# Side-chain swaps in a minibinder against a pyridoxamine 5'-phosphate oxidase family protein

The starting design is a 92-residue minibinder that rests helices 1 and 4 against its target, a pyridoxamine 5'-phosphate oxidase family protein from Burkholderiales.

Target: MDQIFKDFVLQVIDGATDLTLATVRPDGYPQATTVSYAHDGLNLYVGIGKHSQKASNVRANNKVSLTINLPYQDWRDIKGLSMSALAQIVEDDAGIAAAKACLLKRFPQIAEWSDAPMAGEMAFLKITPQVISMLDYSKGFGHTEQVAA

Starting design: SAEVERGKRRFIKLASQFLKKQLRKIKPKSGQQAKNIEEIIAQLDKIIAAVENGEPLATIDELLDELMAMAEELLPGHPKVKVFKMAIQMLN

The predicted pose of the binder on its target:
């Protein structure tokens, strides 16, 4: 990925706290949900309920889509990302610790969860981008570019 | 599935109990804030009771929606409410 494109992608990832994640249900319909996310480079980390529909969907089909959009006042300031990605539920202790560390760094307020009983009902997704569409209306109305991650 | 539904109910109950304990640790800044905290706690008690009574998830979801609207009105931007909101996002 060209560094100019990587810089824009990271600017958008850093500039938002929520993403919309689309997973595929067994019946073929997408499920779209809003989730808070952290990242390490281009890899995204999301806490999910261990028994959520998202968790079931990802176990059956790890192909996902997502959007990240910056807030704007003027349409000329619109910036965002749309991605095809691979999601995996993190199973190893080192991966879980890395996901937790990223999420705690971005959302220090969740530190109170660490020892709460509900923590045992959580799992973590690692989301690896495959194709990234960059939306940047500062370059013209509807301006988009695609890059392989 | 029955396992997905059971896990969701367990998480809602545990998160609601946790938020209750956290809200009770707040030293109220005013009599009005104390009343606001008690109203949110009363709604959390309704949610916990609904889970324990086996009420439908649709009913519990309505009580959660009411809780979130109430919490934003009565304790706007409070960190403990924000943490709970993040937890509820995980359930779907």
């Amino acid at each position: 990925m060209d560094q100019i494109f990587k810089d824009f992608v990271l600017q958008v990832i850093d500039g938002a706290t929520d993403l919309t994640l689309a997973t595929v249900r067994p019946d073929g319909y997408p499920q779209a949900t809003t989730v808070s996310y952290a990242h390490d480079g281009l890899n995204l980390y999301v806490g999910i309920g261990k028994h959520s529909q998202k968790a079931s969907n990802v176990r059956a089909n790890n192909k996902v889509s997502l959007t990240i959009n910056l807030p704007y006042q003027d349409w000329r300031d619109i910036k965002g990302l749309s991605m095809s990605a691979l999601a995996q539920i993190v199973e190893d202790d080192a991966g879980i610790a890395a996901a937790k560390a990223c999420l705690l760094k971005r959302f220090p307020q969740i530190a109170e969860w660490s020892d709460a009983p509900m923590a045992g009902e959580m799992a973590f997704l690692k989301i690896t981008p495959q194709v990234i569409s960059m939306l940047d209306y500062s370059k013209g109305f509807g301006h988009t570019e695609q890059v392989a991650a | 599935s029955a396992e997905v539904e059971r896990g969701k109910r367990r998480f809602i109950k545990l998160a609601s109990q946790f938020l209750k304990k956290q809200l009770r640790k707040i030293k109220p800044k005013s009599g009005q804030q104390a009343k606001n905290i008690e109203e949110i706690i009363a709604q959390l008690d309704k949610i916990i009771a609904a889970v324990e009574n086996g009420e439908p998830l649709a009913t519990i979801d309505e009580l959660l929606d009411e809780l979130m609207a109430m919490a934003e009105e009565l304790l706007p931007g409070h960190p403990k409410v924000k943490v709970f909101k993040m937890a509820i996002q995980m359930l779907n």

On binder helix 1, F11, L14 and F18 gather around target M118, and R10 pairs with target E121. On helix 4, V83, M86, A87 and M90 surround target W113, and K80 pairs with target E112. The binder's terminal N92 hydrogen-bonds to target Q31 and K54.

All structures and outcomes here are computed estimates, not measurements. Each round swaps residues in the best design so far.

## Round 1: L14E

Binder L14, in helix 1, lies against target P117 and M118. If L14E is tested, it is predicted to come out behind the starting design, which is retained. The glutamate touches the same residues, but a charge probably suits this nonpolar patch less well. Hydrogen bonds to target S36 and K54 are also lost elsewhere.

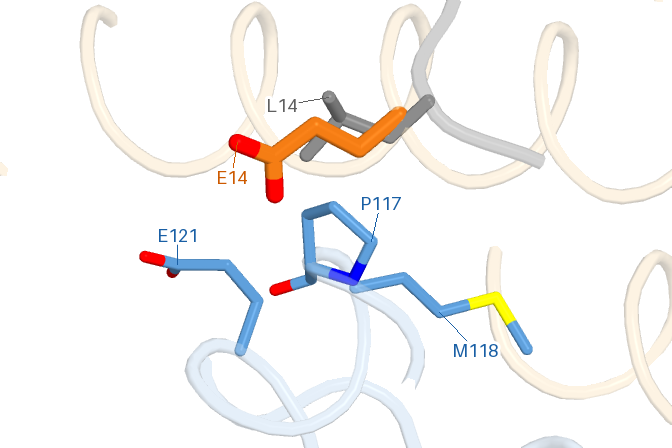
L14E beside target P117, M118 and E121, with the old side chain in gray, the new one in orange and target residues in blue. Only one of the repeated predictions is pictured each time, with dashes for its possible hydrogen bonds; some don't hold up in repeat predictions, and the text doesn't count them.

## Round 2: V83H and M86Y

In helix 4, V83 touches target Q109 and W113, and M86 sits among target S36, F107, I110 and W113. The variant is predicted to associate less readily than the starting design and is dropped. H83 keeps valine's partners, whereas Y86 only grazes target D18 and S36. Lost hydrophobic packing is a plausible cause, though neither swap is isolated.

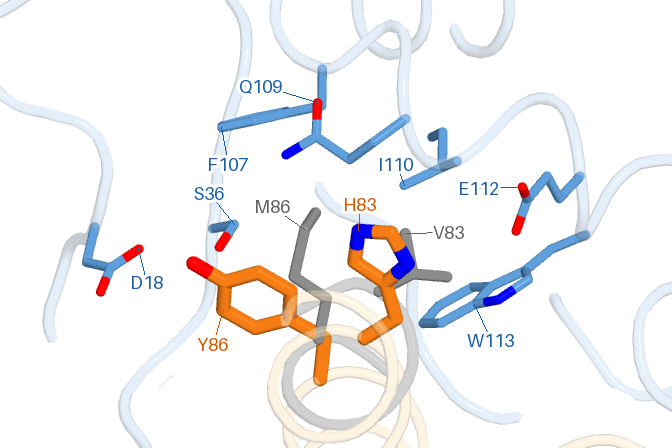
V83H and M86Y with target S36, F107, Q109, I110 and W113.

## Round 3: K82R

Binder K82, in helix 4, only brushes target Q109. For K82R, we'd expect binding on par with the starting design's, so lysine stays. The arginine forms a salt bridge with target D18, hydrogen-bonds to T17 and S36, and lies against F107 and Q109. A hydrogen bond lost between binder N92 and target K54 may offset these gains.

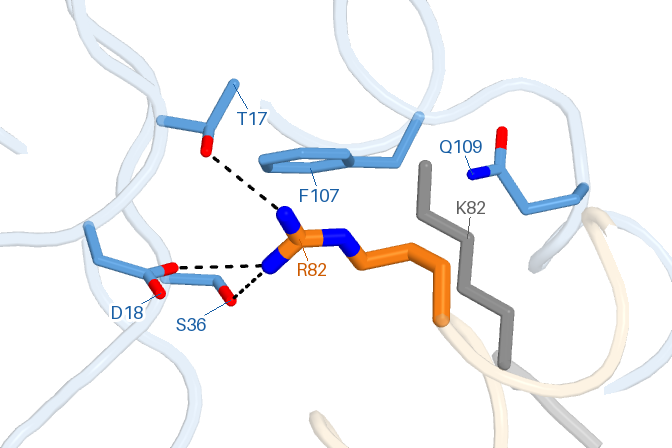
K82R with target T17, D18, S36, F107 and Q109.

## Round 4: A15E

Binder A15, in helix 1, makes marginal contact with target M118. The A15E variant's affinity is estimated to be close to the starting design's, and it is not kept. Glutamate is just as peripheral, which may be why its charge is tolerated.

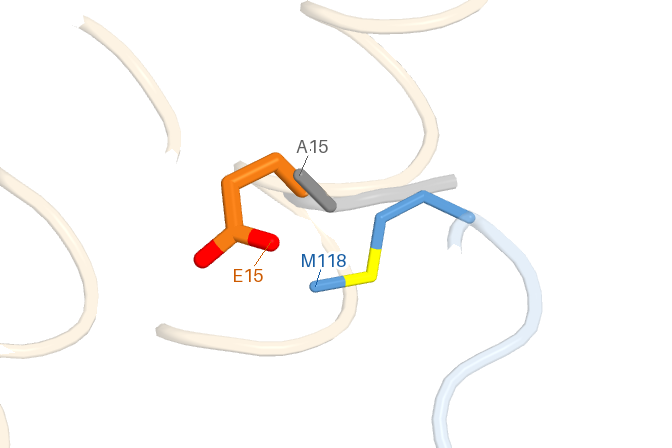
A15E beside target M118.

## Round 5: F84I

Binder F84, in helix 4, has no lasting contact with the target. Where F84I is made, predicted affinity climbs, and this becomes the best design so far. Isoleucine also stays off the target, so direct contacts do not explain the gain. A shift in the binder's own packing is possible, as binder K25 now pairs with target E112.

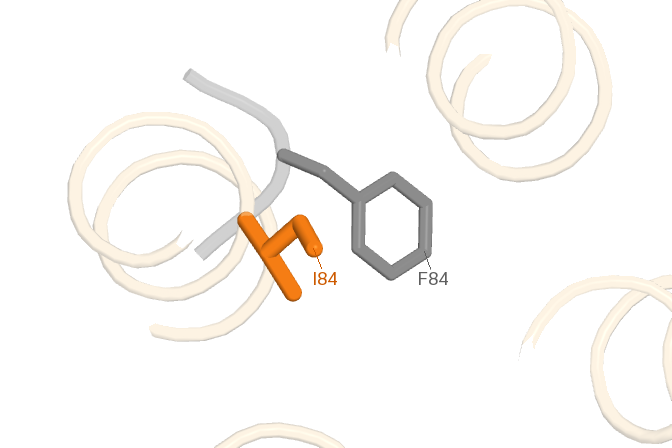
F84I, with no target residue close enough to draw.

## Round 6: A87G

Binder A87, in helix 4, rests on target W113. The A87G variant probably binds as strongly as the best design so far, by prediction, and alanine stays. Glycine hardly reaches the tryptophan, suggesting that the methyl contact contributes little.

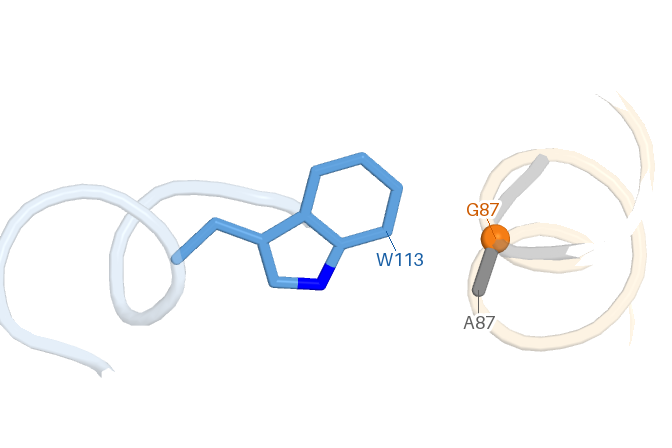
A87G beside target W113.

## Round 7: K82R

In the design carrying F84I, binder K82 pairs with target D18, hydrogen-bonds to S36 and touches F107. If K82R is tested here, it is predicted to come out ahead, and it is carried forward. Arginine keeps those partners and adds target T17 and Q109, plausibly because its broad guanidinium group can engage several neighbors at once. Binder N92 gains a hydrogen bond to target K54, in contrast to round 3, so the swap's value seems to depend on its background.

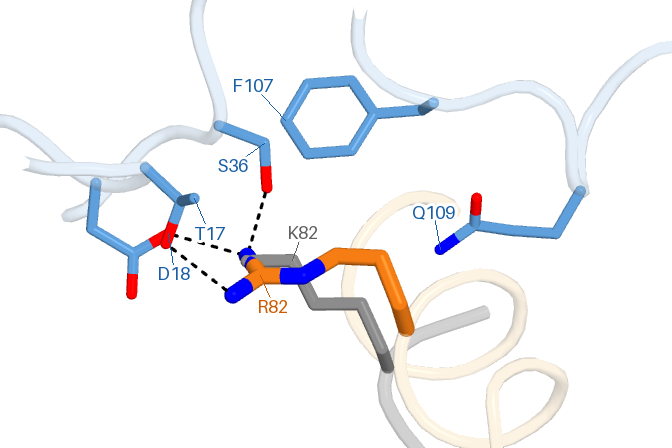
K82R among target T17, D18, S36, F107 and Q109.

## Round 8: Q32K and V81M

Neither binder Q32, in helix 2, nor V81, in helix 4, keeps contact with the target. The variant is predicted to associate less readily than the best design so far and is set aside. The new residues also lie off the interface, leaving the decline unexplained by contacts.

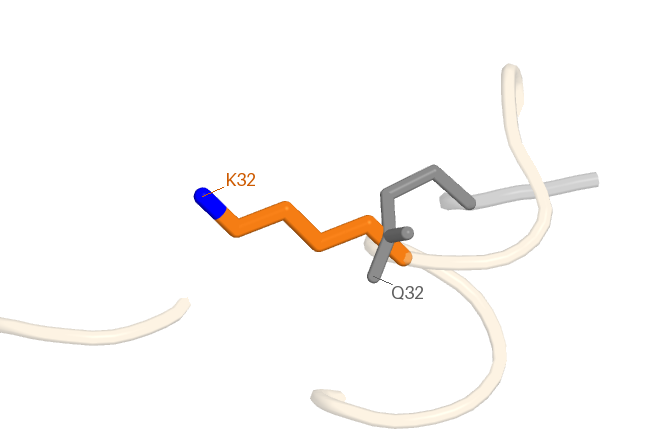
Q32K, with no target residue near enough to show.

## Round 9: R82K and Q89H

Binder R82 engages target T17, D18, S36, F107 and Q109. Further along helix 4, Q89 touches target T34 and V35 and hydrogen-bonds to S36 and K54. For this pair, we'd expect weaker binding than for the best design so far, and neither swap is kept. K82 gives up target T17 and Q109, H89 loses target V35 and S36, and binder K85 no longer pairs with target D18. Reversing round 7 probably costs something, so histidine's share is uncertain.

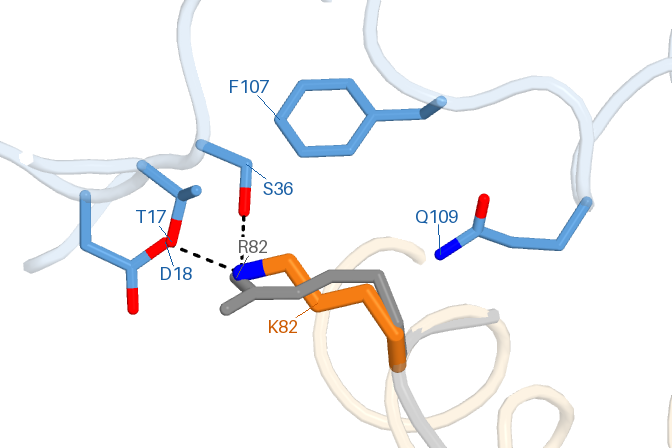
R82K with target T17, D18, S36, F107 and Q109.

## Round 10: I12T

Binder I12, in helix 1, makes no persistent target contact. The I12T variant's affinity is estimated to be higher than that of the best design so far, which it replaces. Threonine stays off the target too, but binder E3, V4 and F11 gain contacts with target H51, S52 and M122, respectively. Helix 1 may therefore be seated differently.

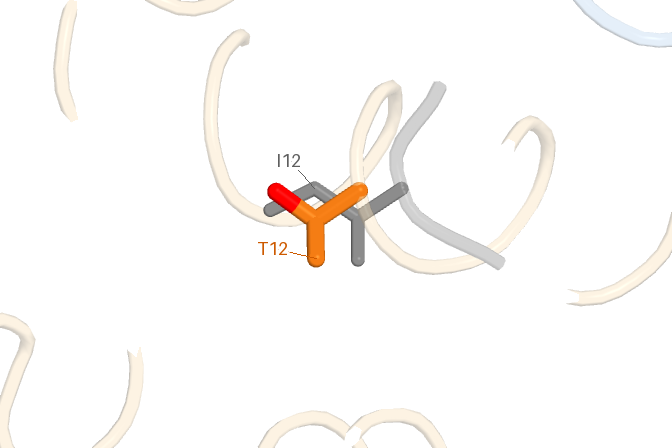
I12T, with no target residue in drawing range.

## Round 11: A15I

Binder A15 still only grazes target M118. Where A15I is made, predicted affinity is preserved, and the swap is not adopted. Isoleucine makes no firmer contact than alanine or glutamate, suggesting a permissive position at the interface edge.

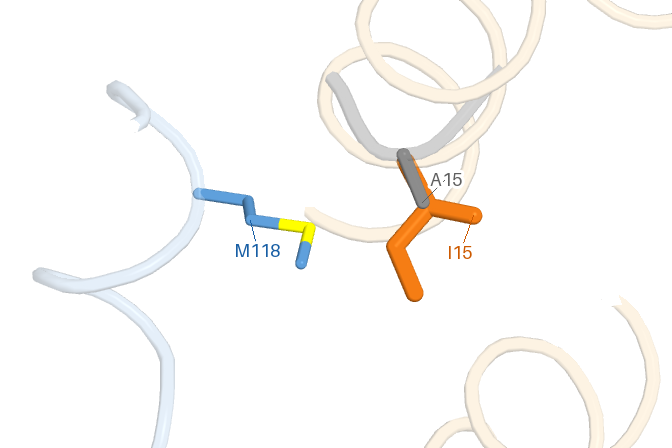
A15I beside target M118.

## Round 12: A87V

Binder A87 lies against target W113. The A87V variant is expected to bind about as strongly as the best design so far, so alanine remains. Valine keeps the tryptophan contact. Together with glycine, it suggests that the exact size of a small residue matters little here.

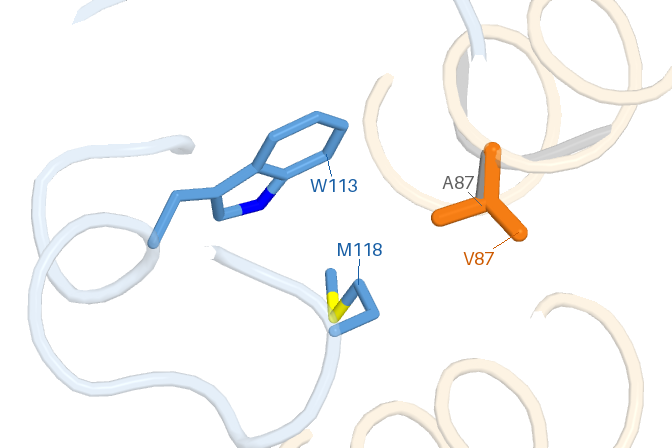
A87V with target W113 and M118.

## Round 13: F18Y

Binder F18, in helix 1, now spans target E112, W113, A116, P117 and M118. If F18Y is tested, it is predicted to finish level with the best design so far, which stands. Tyrosine keeps all these partners except E112, and its hydroxyl apparently adds nothing useful.

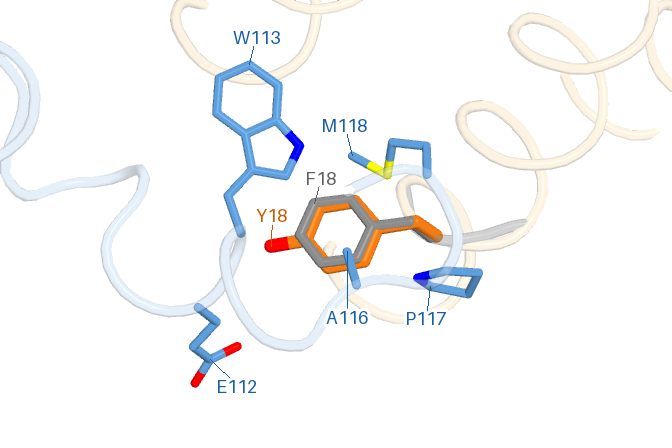
F18Y with target E112, W113, A116, P117 and M118.

## Round 14: F18Q and L91I

Binder F18 covers that same patch, while L91, in helix 4, skims target S52. The variant is predicted to associate more readily than the best design so far, and both swaps are carried forward. Q18 hydrogen-bonds to the backbone of target E112 and still touches A116 and M118, while I91 remains marginal. Binder K80 replaces K25 as the salt-bridge partner of target E112. An amide may suit this partly polar spot, but the credit cannot be divided between the swaps.

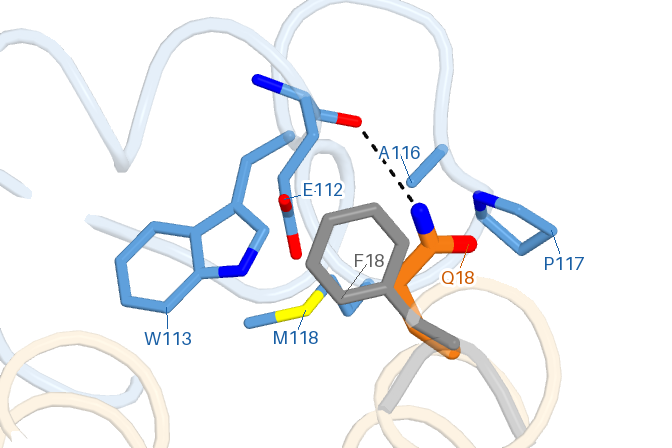
F18Q with target E112, W113, A116, P117 and M118.

## Round 15: R82I and M86Y

Binder R82 bonds to target T17, D18 and S36, and M86 nestles among target S36, F107, I110 and W113. We'd expect this variant's binding to be weaker than that of the best design so far, so it is dropped. I82 touches only target Q109, and Y86 lies against target I110, W113 and M122. Isoleucine cannot supply arginine's polar bonds, a likely cost, though tyrosine may contribute too.

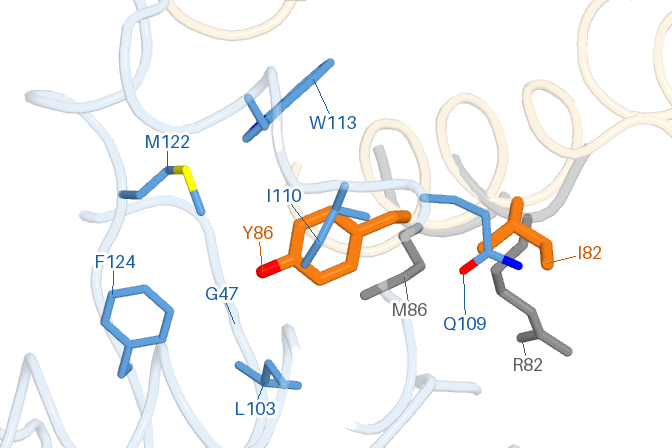
R82I and M86Y with target Q109, I110, W113 and M122.

## Round 16: M86L and N92W

Binder M86 occupies the same site, and the terminal N92 makes backbone hydrogen bonds to target Q31, Q53 and K54. The variant's affinity is estimated to be lower than that of the best design so far, and it is not kept. L86 loses target I110, and W92 loses the backbone-to-backbone pairing with target Q53 and K54. Leucine's shorter reach, tryptophan's bulk or both could be responsible.

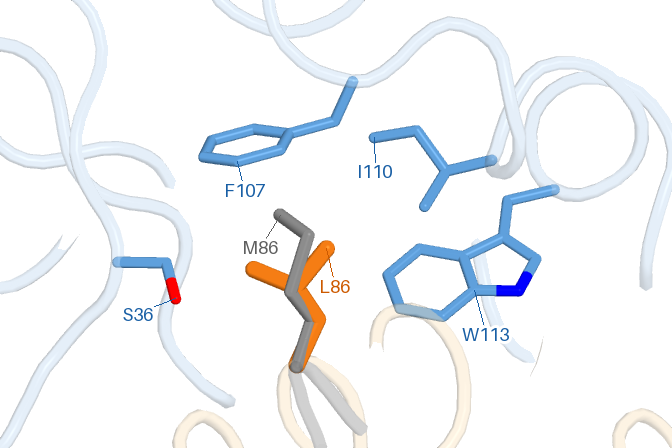
M86L with target S36, F107, I110 and W113.

## Round 17: I91H

Binder I91 makes only glancing contact with target S52. Where I91H is made, predicted affinity slips, so isoleucine stays. Histidine is equally peripheral, but binder F11 loses target G49 and M122. An aliphatic residue at position 91 may help hold helix 1 in place.

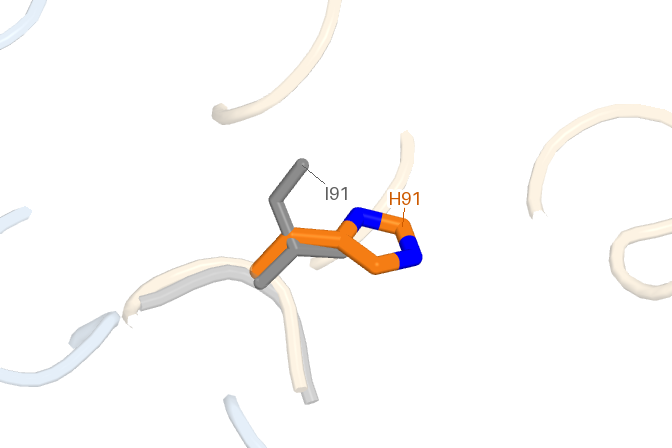
I91H, with no target residue close enough to appear.

## Round 18: M86D and M90Y

Binder M86 contacts target S36, F107, I110 and W113. A turn along helix 4, M90 touches target G47, I48, W113 and M122 and pairs with the backbone of G49. The variant is predicted to bind far less strongly than the best design so far and is discarded. D86 makes only a hydrogen bond to target S36, which loses one with binder Q89, and Y90 keeps methionine's partners except W113. A charge in a hydrophobic site and lost tryptophan packing are likely causes, although the swaps are not separated.

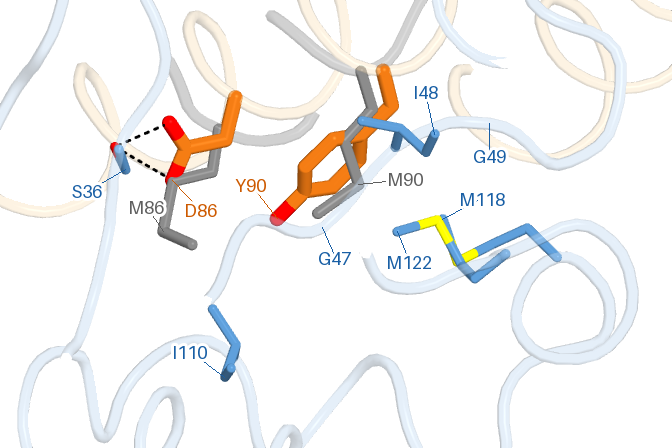
M86D and M90Y with target S36, G47, I48, G49, I110 and M122.

## The final design

The best design overall, from round 14, carries I12T, F18Q, K82R, F84I and L91I. It is predicted to bind far better than the start, and its interface is modelled with confidence.

Final design: SAEVERGKRRFTKLASQQLKKQLRKIKPKSGQQAKNIEEIIAQLDKIIAAVENGEPLATIDELLDELMAMAEELLPGHPKVRVIKMAIQMIN

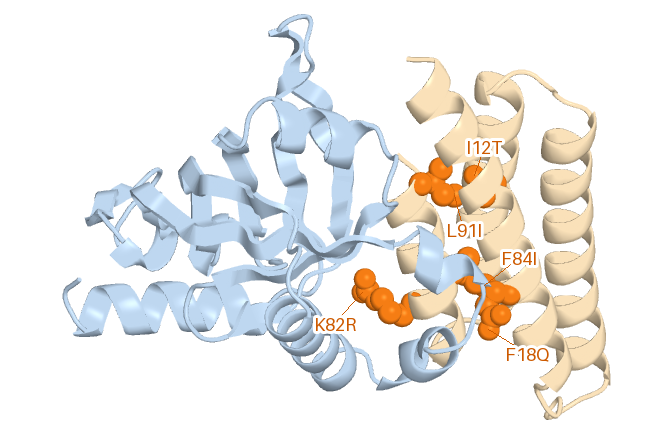
The whole final complex, with the target in pale blue, the binder in pale orange and side chains that differ from the start as orange spheres.

## What this target wants from a binder

On binder helix 4, the predictions favor flexible, hydrophobic methionines at 86 and 90 around target W113. Every variant replacing M86 falls behind, though each carries a second swap. They also favor arginine at 82 beside target T17, D18 and S36, at least once I84 is present. Binder Q89 and N92 extend the hydrogen bonding, but neither is varied alone.

On helix 1, the favored design keeps nonpolar F11 and L14 against target M118 and has glutamine at 18, introduced together with isoleucine at 91. Away from direct contact, threonine at 12 and isoleucine at 84 are preferred. Position 15 tolerates varied side chains, and 87 accepts several small ones.

The predictions argue against glutamate at 14 and histidine at 91. On the evidence of paired swaps, they also disfavor losing the polar bonds at 82, changing 32 and 81 to lysine and methionine, and above all combining aspartate at 86 with tyrosine at 90.